Designing a minibinder against exodeoxyribonuclease 7 small subunit

The target is exodeoxyribonuclease 7 small subunit from Cyanophyceae.

Target sequence: MTKNDVKKNLEDLSFEEQLQRLEEIVEILDDGEAPLDEMLALYEEGMKRSHHCREYLEKAEQKVTLIQNNI

Starting binder: SRLERILRRIDELLKFIEEVKKRIEKRKEEVAKKEPSEEAEKEAILLEIKKGFAEVISERLEILRRIAPALDPDDVEKTIDILSRIVKKLEVS

Predicted complex (target, then binder):
């Protein structure tokens, strides 16, 4: 797989899979064995995962608001 | 009702996250008193990372709480389970 294919697959993860990856990242960080550069890379990825989850939830909230306003 | 229990679980997790954030801040103060060392710097960075994750998870739960009545309760409970496990791993002693 190319780097673009890997990036696309990561962005295509379901909401649940995004959360599960965040759980894995936190577990690696909590273990305490990662060197500093890996810790920072994992943090950056974790924040990206959390951002994707927020976008999903905000889109769901927008749908709920639109349904309520159309009544 | 199931929805009332779900909202209570979210509220309880939000309270727990606030306690986790307080413990992180207390530990940051303790680390700041240590002599500078690679170990102390790494711990301080880890604590900032854990605080950042705790803050974003709290925000996610607040959104989830607002829209939970409109979502499939099985999906909401699964999300709560995962977030609860993450928050437990953010805890410091």
């Amino acid at each position: 797989m190319t780097k673009n294919d890997v990036k696309k697959n990561l962005e295509d993860l379901s909401f649940e899979e995004q959360l599960q990856r965040l759980e894995e990242i936190v577990e690696i960080l909590d273990d305490g064995e990662a060197p500093l550069d890996e810790m920072l890379a994992l943090y950056e990825e974790g924040m990206k995962r959390s951002h994707h989850c927020r976008e999903y939830l905000e889109k769901a909230e927008q749908k709920v608001t639109l349904i309520q306003n159309n009544i | 009702s199931r929805l009332e229990r779900i909202l209570r679980r979210i509220d309880e997790l939000l309270k727990f996250i606030e306690e986790v954030k307080k413990r992180i801040e207390k530990r940051k103060e303790e680390v700041a008193k240590k002599e500078p060392s690679e170990e102390a710097e790494k711990e301080a960075i880890l604590l900032e990372i854990k605080k950042g994750f705790a803050e974003v998870i709290s925000e996610r739960l607040e959104i989830l709480r607002r829209i939970a009545p409109a979502l499939d309760p099985d999906d909401v409970e699964k999300t709560i389970d995962i977030l609860s496990r993450i928050v437990k791993k953010l805890e410091v002693s």

All structures and binding outcomes here are computed, and none comes from an experiment.

Problem: How does I49V + K89R, in the binder's second and third helices respectively, compare with the starting design?

Solution: It is predicted to bind much more weakly. The shorter V49 keeps target Y43 but trades M39 for L29, while R89 moves the salt bridge from target E23 to E27. Either mutation could be responsible.

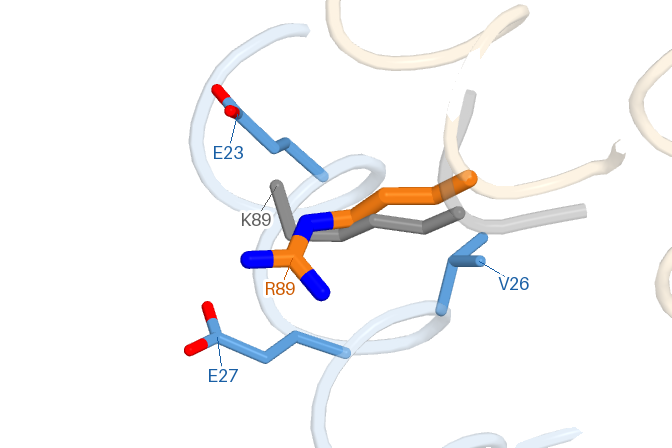
K89R beside target E23, V26 and E27, with the old side chain gray, the new one orange and target residues blue. Throughout, dashed lines are the polar contacts of just the one model drawn; only those that persist from model to model count as bonds in the text.

Problem: What does K42Q + L64A, both in the second helix, do to the starting design?

Solution: The pair is predicted to destabilize the complex greatly. Binder K42 hydrogen-bonds to the backbone of target loop residue A34 and rests against M39, whereas Q42 only grazes M39. Position 64 has no steady target contact either way, but alanine could weaken the binder's own packing, so the cause is unresolved.

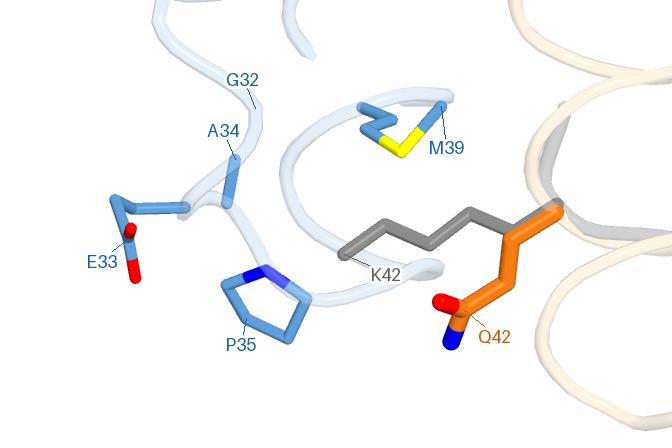
K42Q with target G32 through P35 and M39.

Problem: What follows from R66K, late in the second helix?

Solution: The design is expected to be a weaker binder than the starting one. Both residues form a salt bridge with target E61, so the contacts do not explain the loss. Arginine's broader charged group may pair better with the carboxylate.

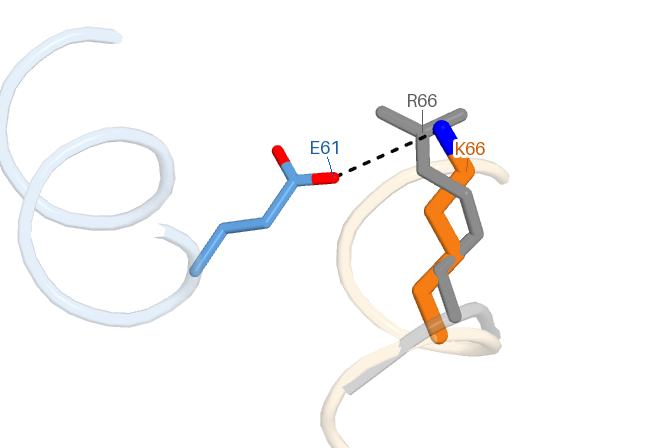
R66K with target E61.

Problem: How does S58A, midway along the second helix, fare?

Solution: It is predicted to stabilize the complex and becomes the running best. Neither residue contacts the target steadily, and no new contact accounts for the gain. Alanine favors helices more than serine does, so it may steady this binding helix.

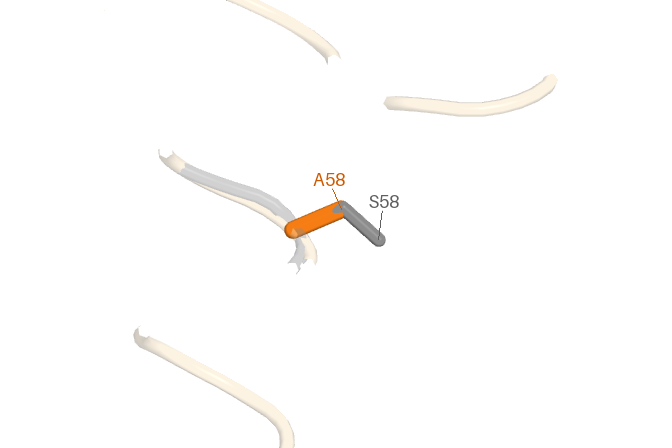
S58A, with no target residue close enough to be drawn.

Problem: With S58A carried forward, what does F53L in the second helix do?

Solution: Predicted binding is far weaker. The binder's phenyl ring reaches target L22, I25, V26, Y43, G46 and M47, spanning two helices, while leucine retains only Y43. Target G46 has no side chain, which probably leaves a hollow that a large, flat ring fills well.

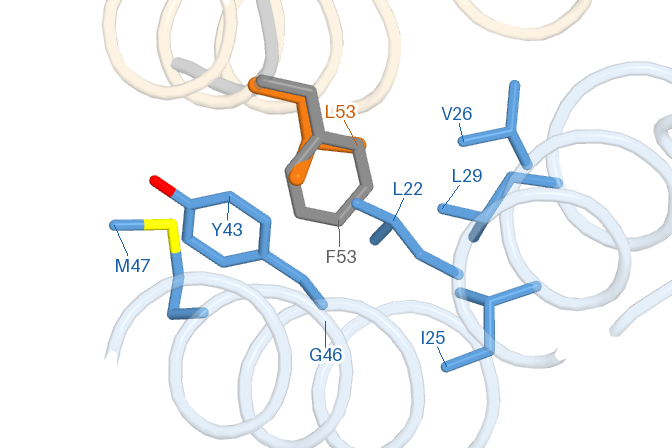
F53L with target L22, I25, V26, L29, Y43, G46 and M47.

Problem: How does I86L, in the third helix, compare with the running best?

Solution: This design is expected to be a much weaker binder. Binder I86 lies against target L22, E23 and V26. Leucine loses V26, and nearby binder R85 loses its packing with target E23. The two residues are the same size, so the position of the branch seems to matter.

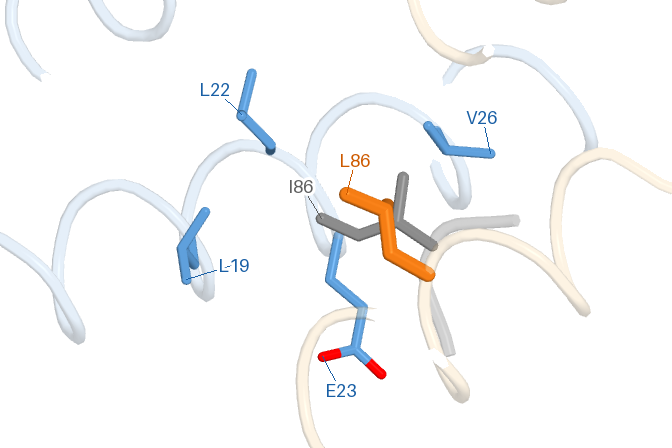
I86L with target L19, L22, E23 and V26.

Problem: What happens with L64W in the second helix?

Solution: The mutation is predicted to destabilize the complex. Binder L64 only brushes target L57, and tryptophan makes fuller contact with it. That does not explain the loss, though the bulky ring may fit poorly among the binder's own side chains.

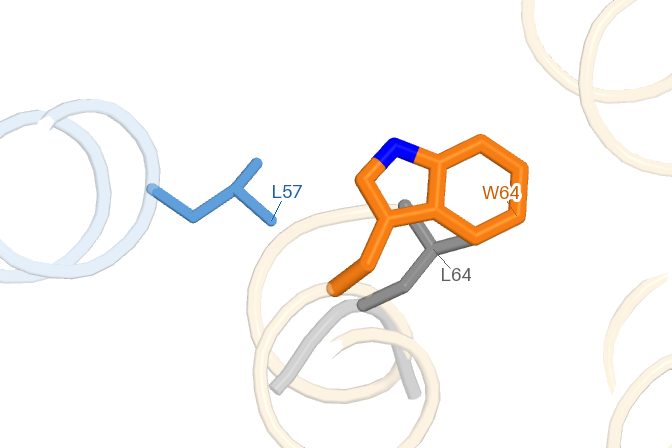
L64W with target L57.

Problem: How does F53M fare against the running best?

Solution: It is predicted to bind far more weakly. Of the hydrophobic patch that binder F53 covers, methionine holds only target V26. Together with leucine, this suggests that a nonpolar side chain needs the ring's breadth to span the site.

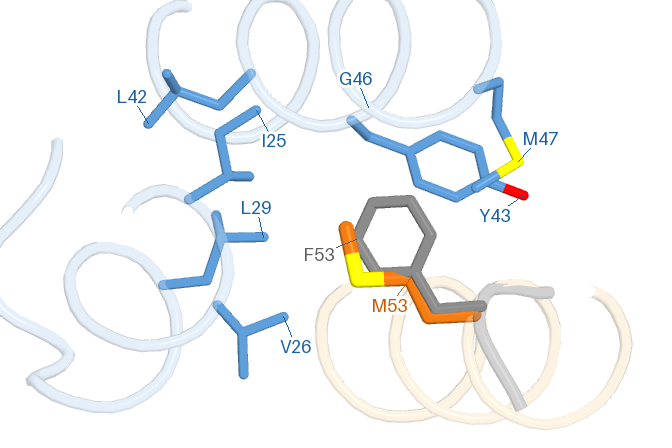
F53M with target I25, V26, L29, L42, Y43, G46 and M47.

Problem: What is the effect of I82L, in the third helix?

Solution: A weaker binder is expected. Leucine keeps isoleucine's contact with target L19 and adds E16, so no lost contact explains the result. Nonpolar bulk next to a charged glutamate may bring little benefit.

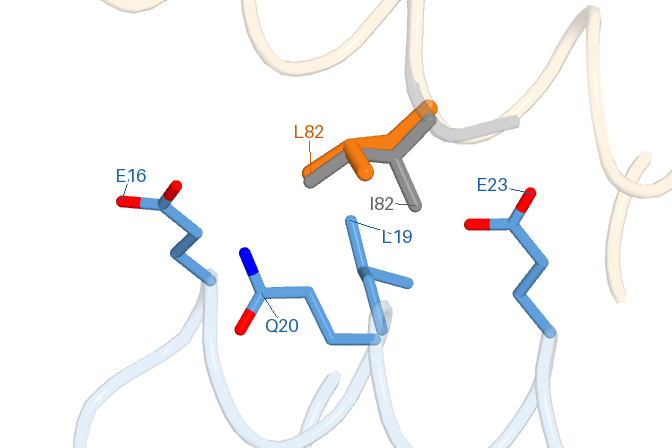
I82L with target E16, L19, Q20 and E23.

Problem: What does L46V, early in the second helix, do?

Solution: It is predicted to destabilize the complex severely. Binder L46 reaches target L29, but valine touches M39 instead, and binder I49 loses its own contact with M39. Valine is probably too short for this hydrophobic spot, and it also suits a helix less well.

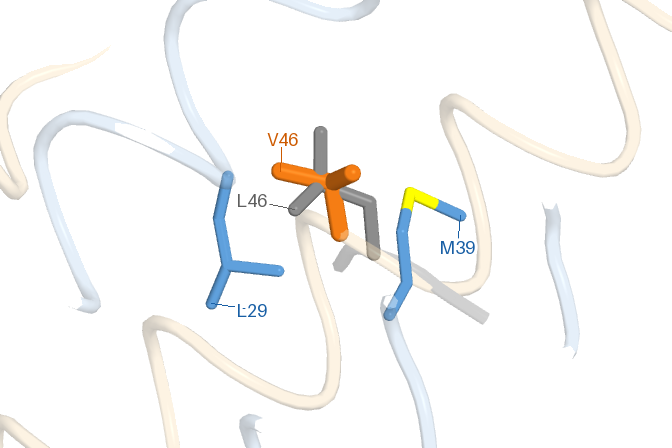
L46V with target L29 and M39.

Problem: How does L46V + L90F compare with the running best?

Solution: It too is predicted to bind much more weakly. Binder V46 again exchanges target L29 for M39, while F90, in the third helix, meets target V26 just as leucine does. Since L46V alone carries a large predicted penalty, L90F offers no evident rescue, and its own effect is unclear.

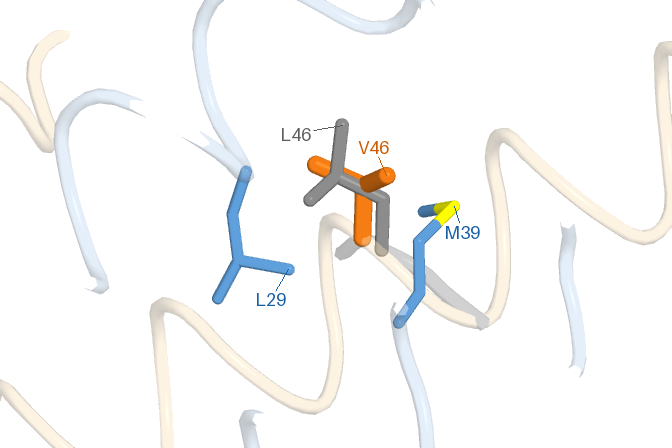
L46V, from the paired design, with target L29 and M39.

Problem: What comes of I49Y + V56M, both in the second helix?

Solution: The design is expected to be a weaker binder. Y49 keeps target M39 and Y43 and adds L40, while M56 keeps valine's contacts with target M47 and S50. However, binder I45 loses target L36, and binder F53 loses target I25. The added bulk may displace these neighbors, though neither mutation can be singled out.

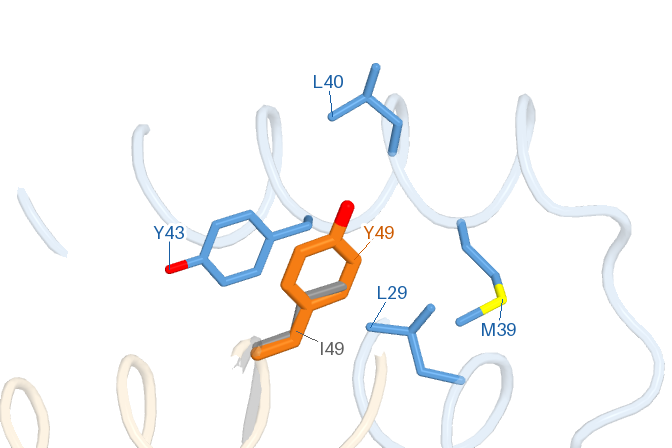
I49Y with target L29, M39, L40 and Y43.

Problem: How does G52A, in the second helix, fare?

Solution: Predicted binding is about the same, and the mutation is not kept. Glycine hardly reaches target Y43, whereas alanine's methyl group rests against it. Binder I49 meanwhile loses target M39, which may offset that small gain.

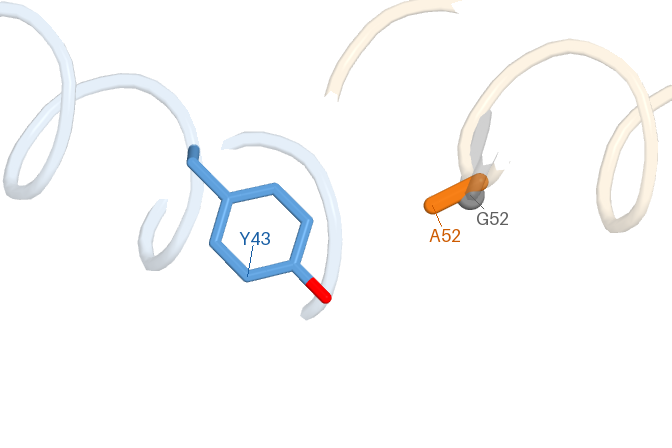
G52A with target Y43.

Problem: What does S37T + V56A, in a binder loop and the second helix respectively, do?

Solution: The design is predicted to bind more tightly and becomes the running best. Position 37 has no steady target contact before or after, and A56 only skims target M47 and S50, which valine sits against. Alanine may favor the helix or let its neighbors settle, but the contacts show no gain and neither mutation is tested alone.

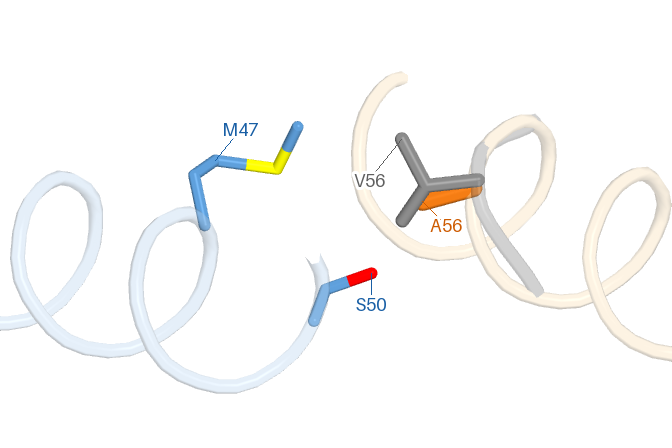
V56A with target M47 and S50.

Problem: With S37T + V56A + S58A in place, how does R60L in the second helix fare?

Solution: It is predicted to stabilize the complex, making this the running best. Arginine hydrogen-bonds to target S50 but puts its positive charge near target R54. Leucine gives up those bonds and lies against target C53, R54 and L57, while binder I63 gains target E58. Relief from repulsion and a better nonpolar fit probably outweigh the lost bonds.

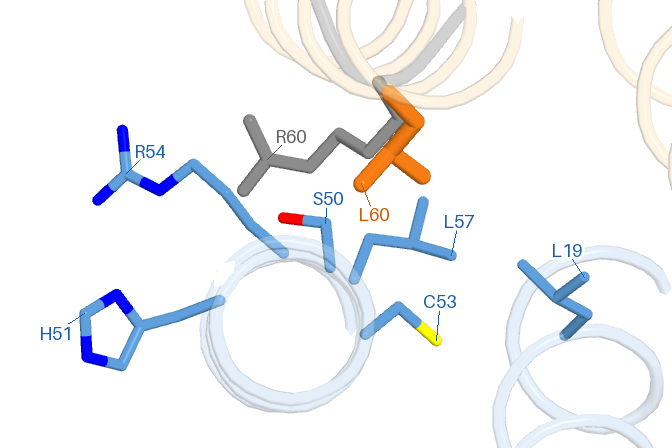
R60L with target L19, S50, H51, C53, R54 and L57.

Problem: What does I49T do to this running best?

Solution: Binding is predicted to weaken. Threonine keeps target Y43 but trades M39 for L29, as valine does earlier, and binder F53 loses target Y43. A shorter, polar side chain probably suits this hydrophobic surface less well than isoleucine.

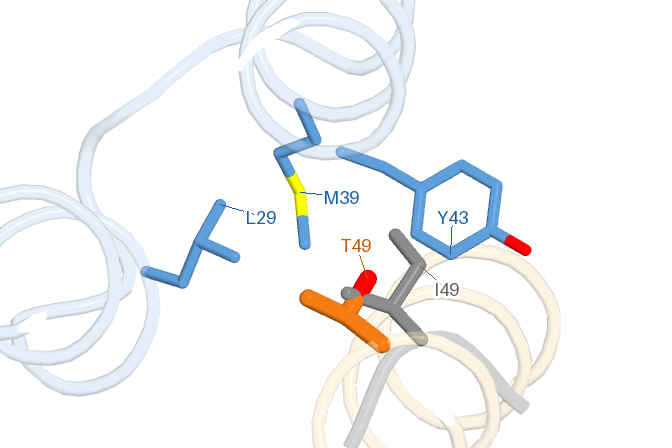
I49T with target L29, M39 and Y43.

Problem: How does K42V + I67N, toward opposite ends of the second helix, compare with the running best?

Solution: It is expected to be a weaker binder. V42 keeps target M39 but cannot hydrogen-bond to the A34 backbone. N67 keeps isoleucine's contact with target E61 and adds a hydrogen bond, while binder L60 and L83 lose target L57 and L19, respectively. Both designs that replace K42 lose the A34 bond, which hints that it matters, but each carries a second mutation.

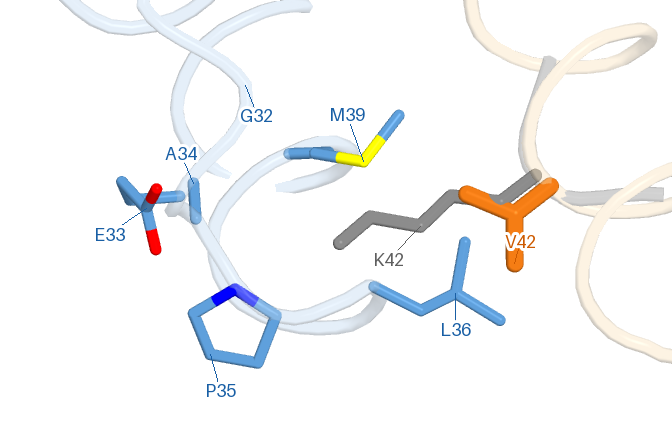
K42V with target G32 through L36 and M39.

The best design overall carries S37T + V56A + S58A + R60L. It is predicted to bind much more tightly than the starting design, and its modelled interface is confident.

Final binder: SRLERILRRIDELLKFIEEVKKRIEKRKEEVAKKEPTEEAEKEAILLEIKKGFAEAIAELLEILRRIAPALDPDDVEKTIDILSRIVKKLEVS

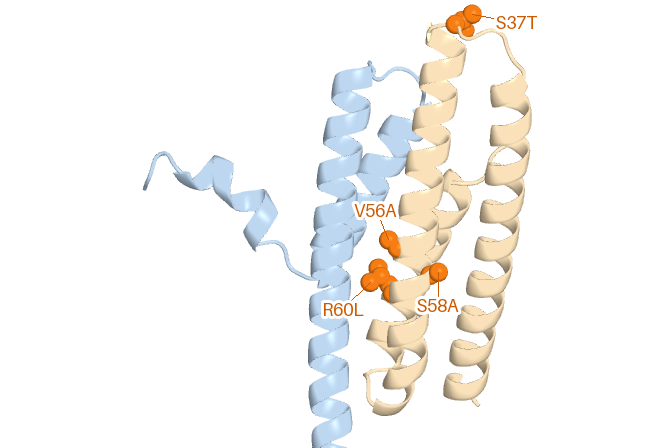
The final complex, with the target pale blue, the binder pale orange and the side chains that differ from the start as orange spheres.

For this target, the predictions favor a closely fitted hydrophobic center. Binder position 53 calls for phenylalanine, spanning target L22, I25, V26, Y43, G46 and M47. Around it, they favor leucine at 46 against target L29, and isoleucines at 49 against target M39 and Y43, at 82 against target L19, and at 86 against target L22 and V26. At binder position 60, leucine is preferred to arginine beside target C53, R54 and L57.

Among the polar contacts, the predictions favor arginine over lysine at binder position 66, facing target E61, and more tentatively lysine at 42 for the target A34 backbone. The final model also has salt bridges from binder K50 to target D30, binder E59 to target R54, and binder R85 and K89 to target E23, none tested in isolation. Alanine is favored at binder position 58, and at 56 when paired with T37.

The predictions argue against shrinking or rebranching the central hydrophobic side chains, placing tryptophan at binder position 64, or bringing a positive charge close to target R54.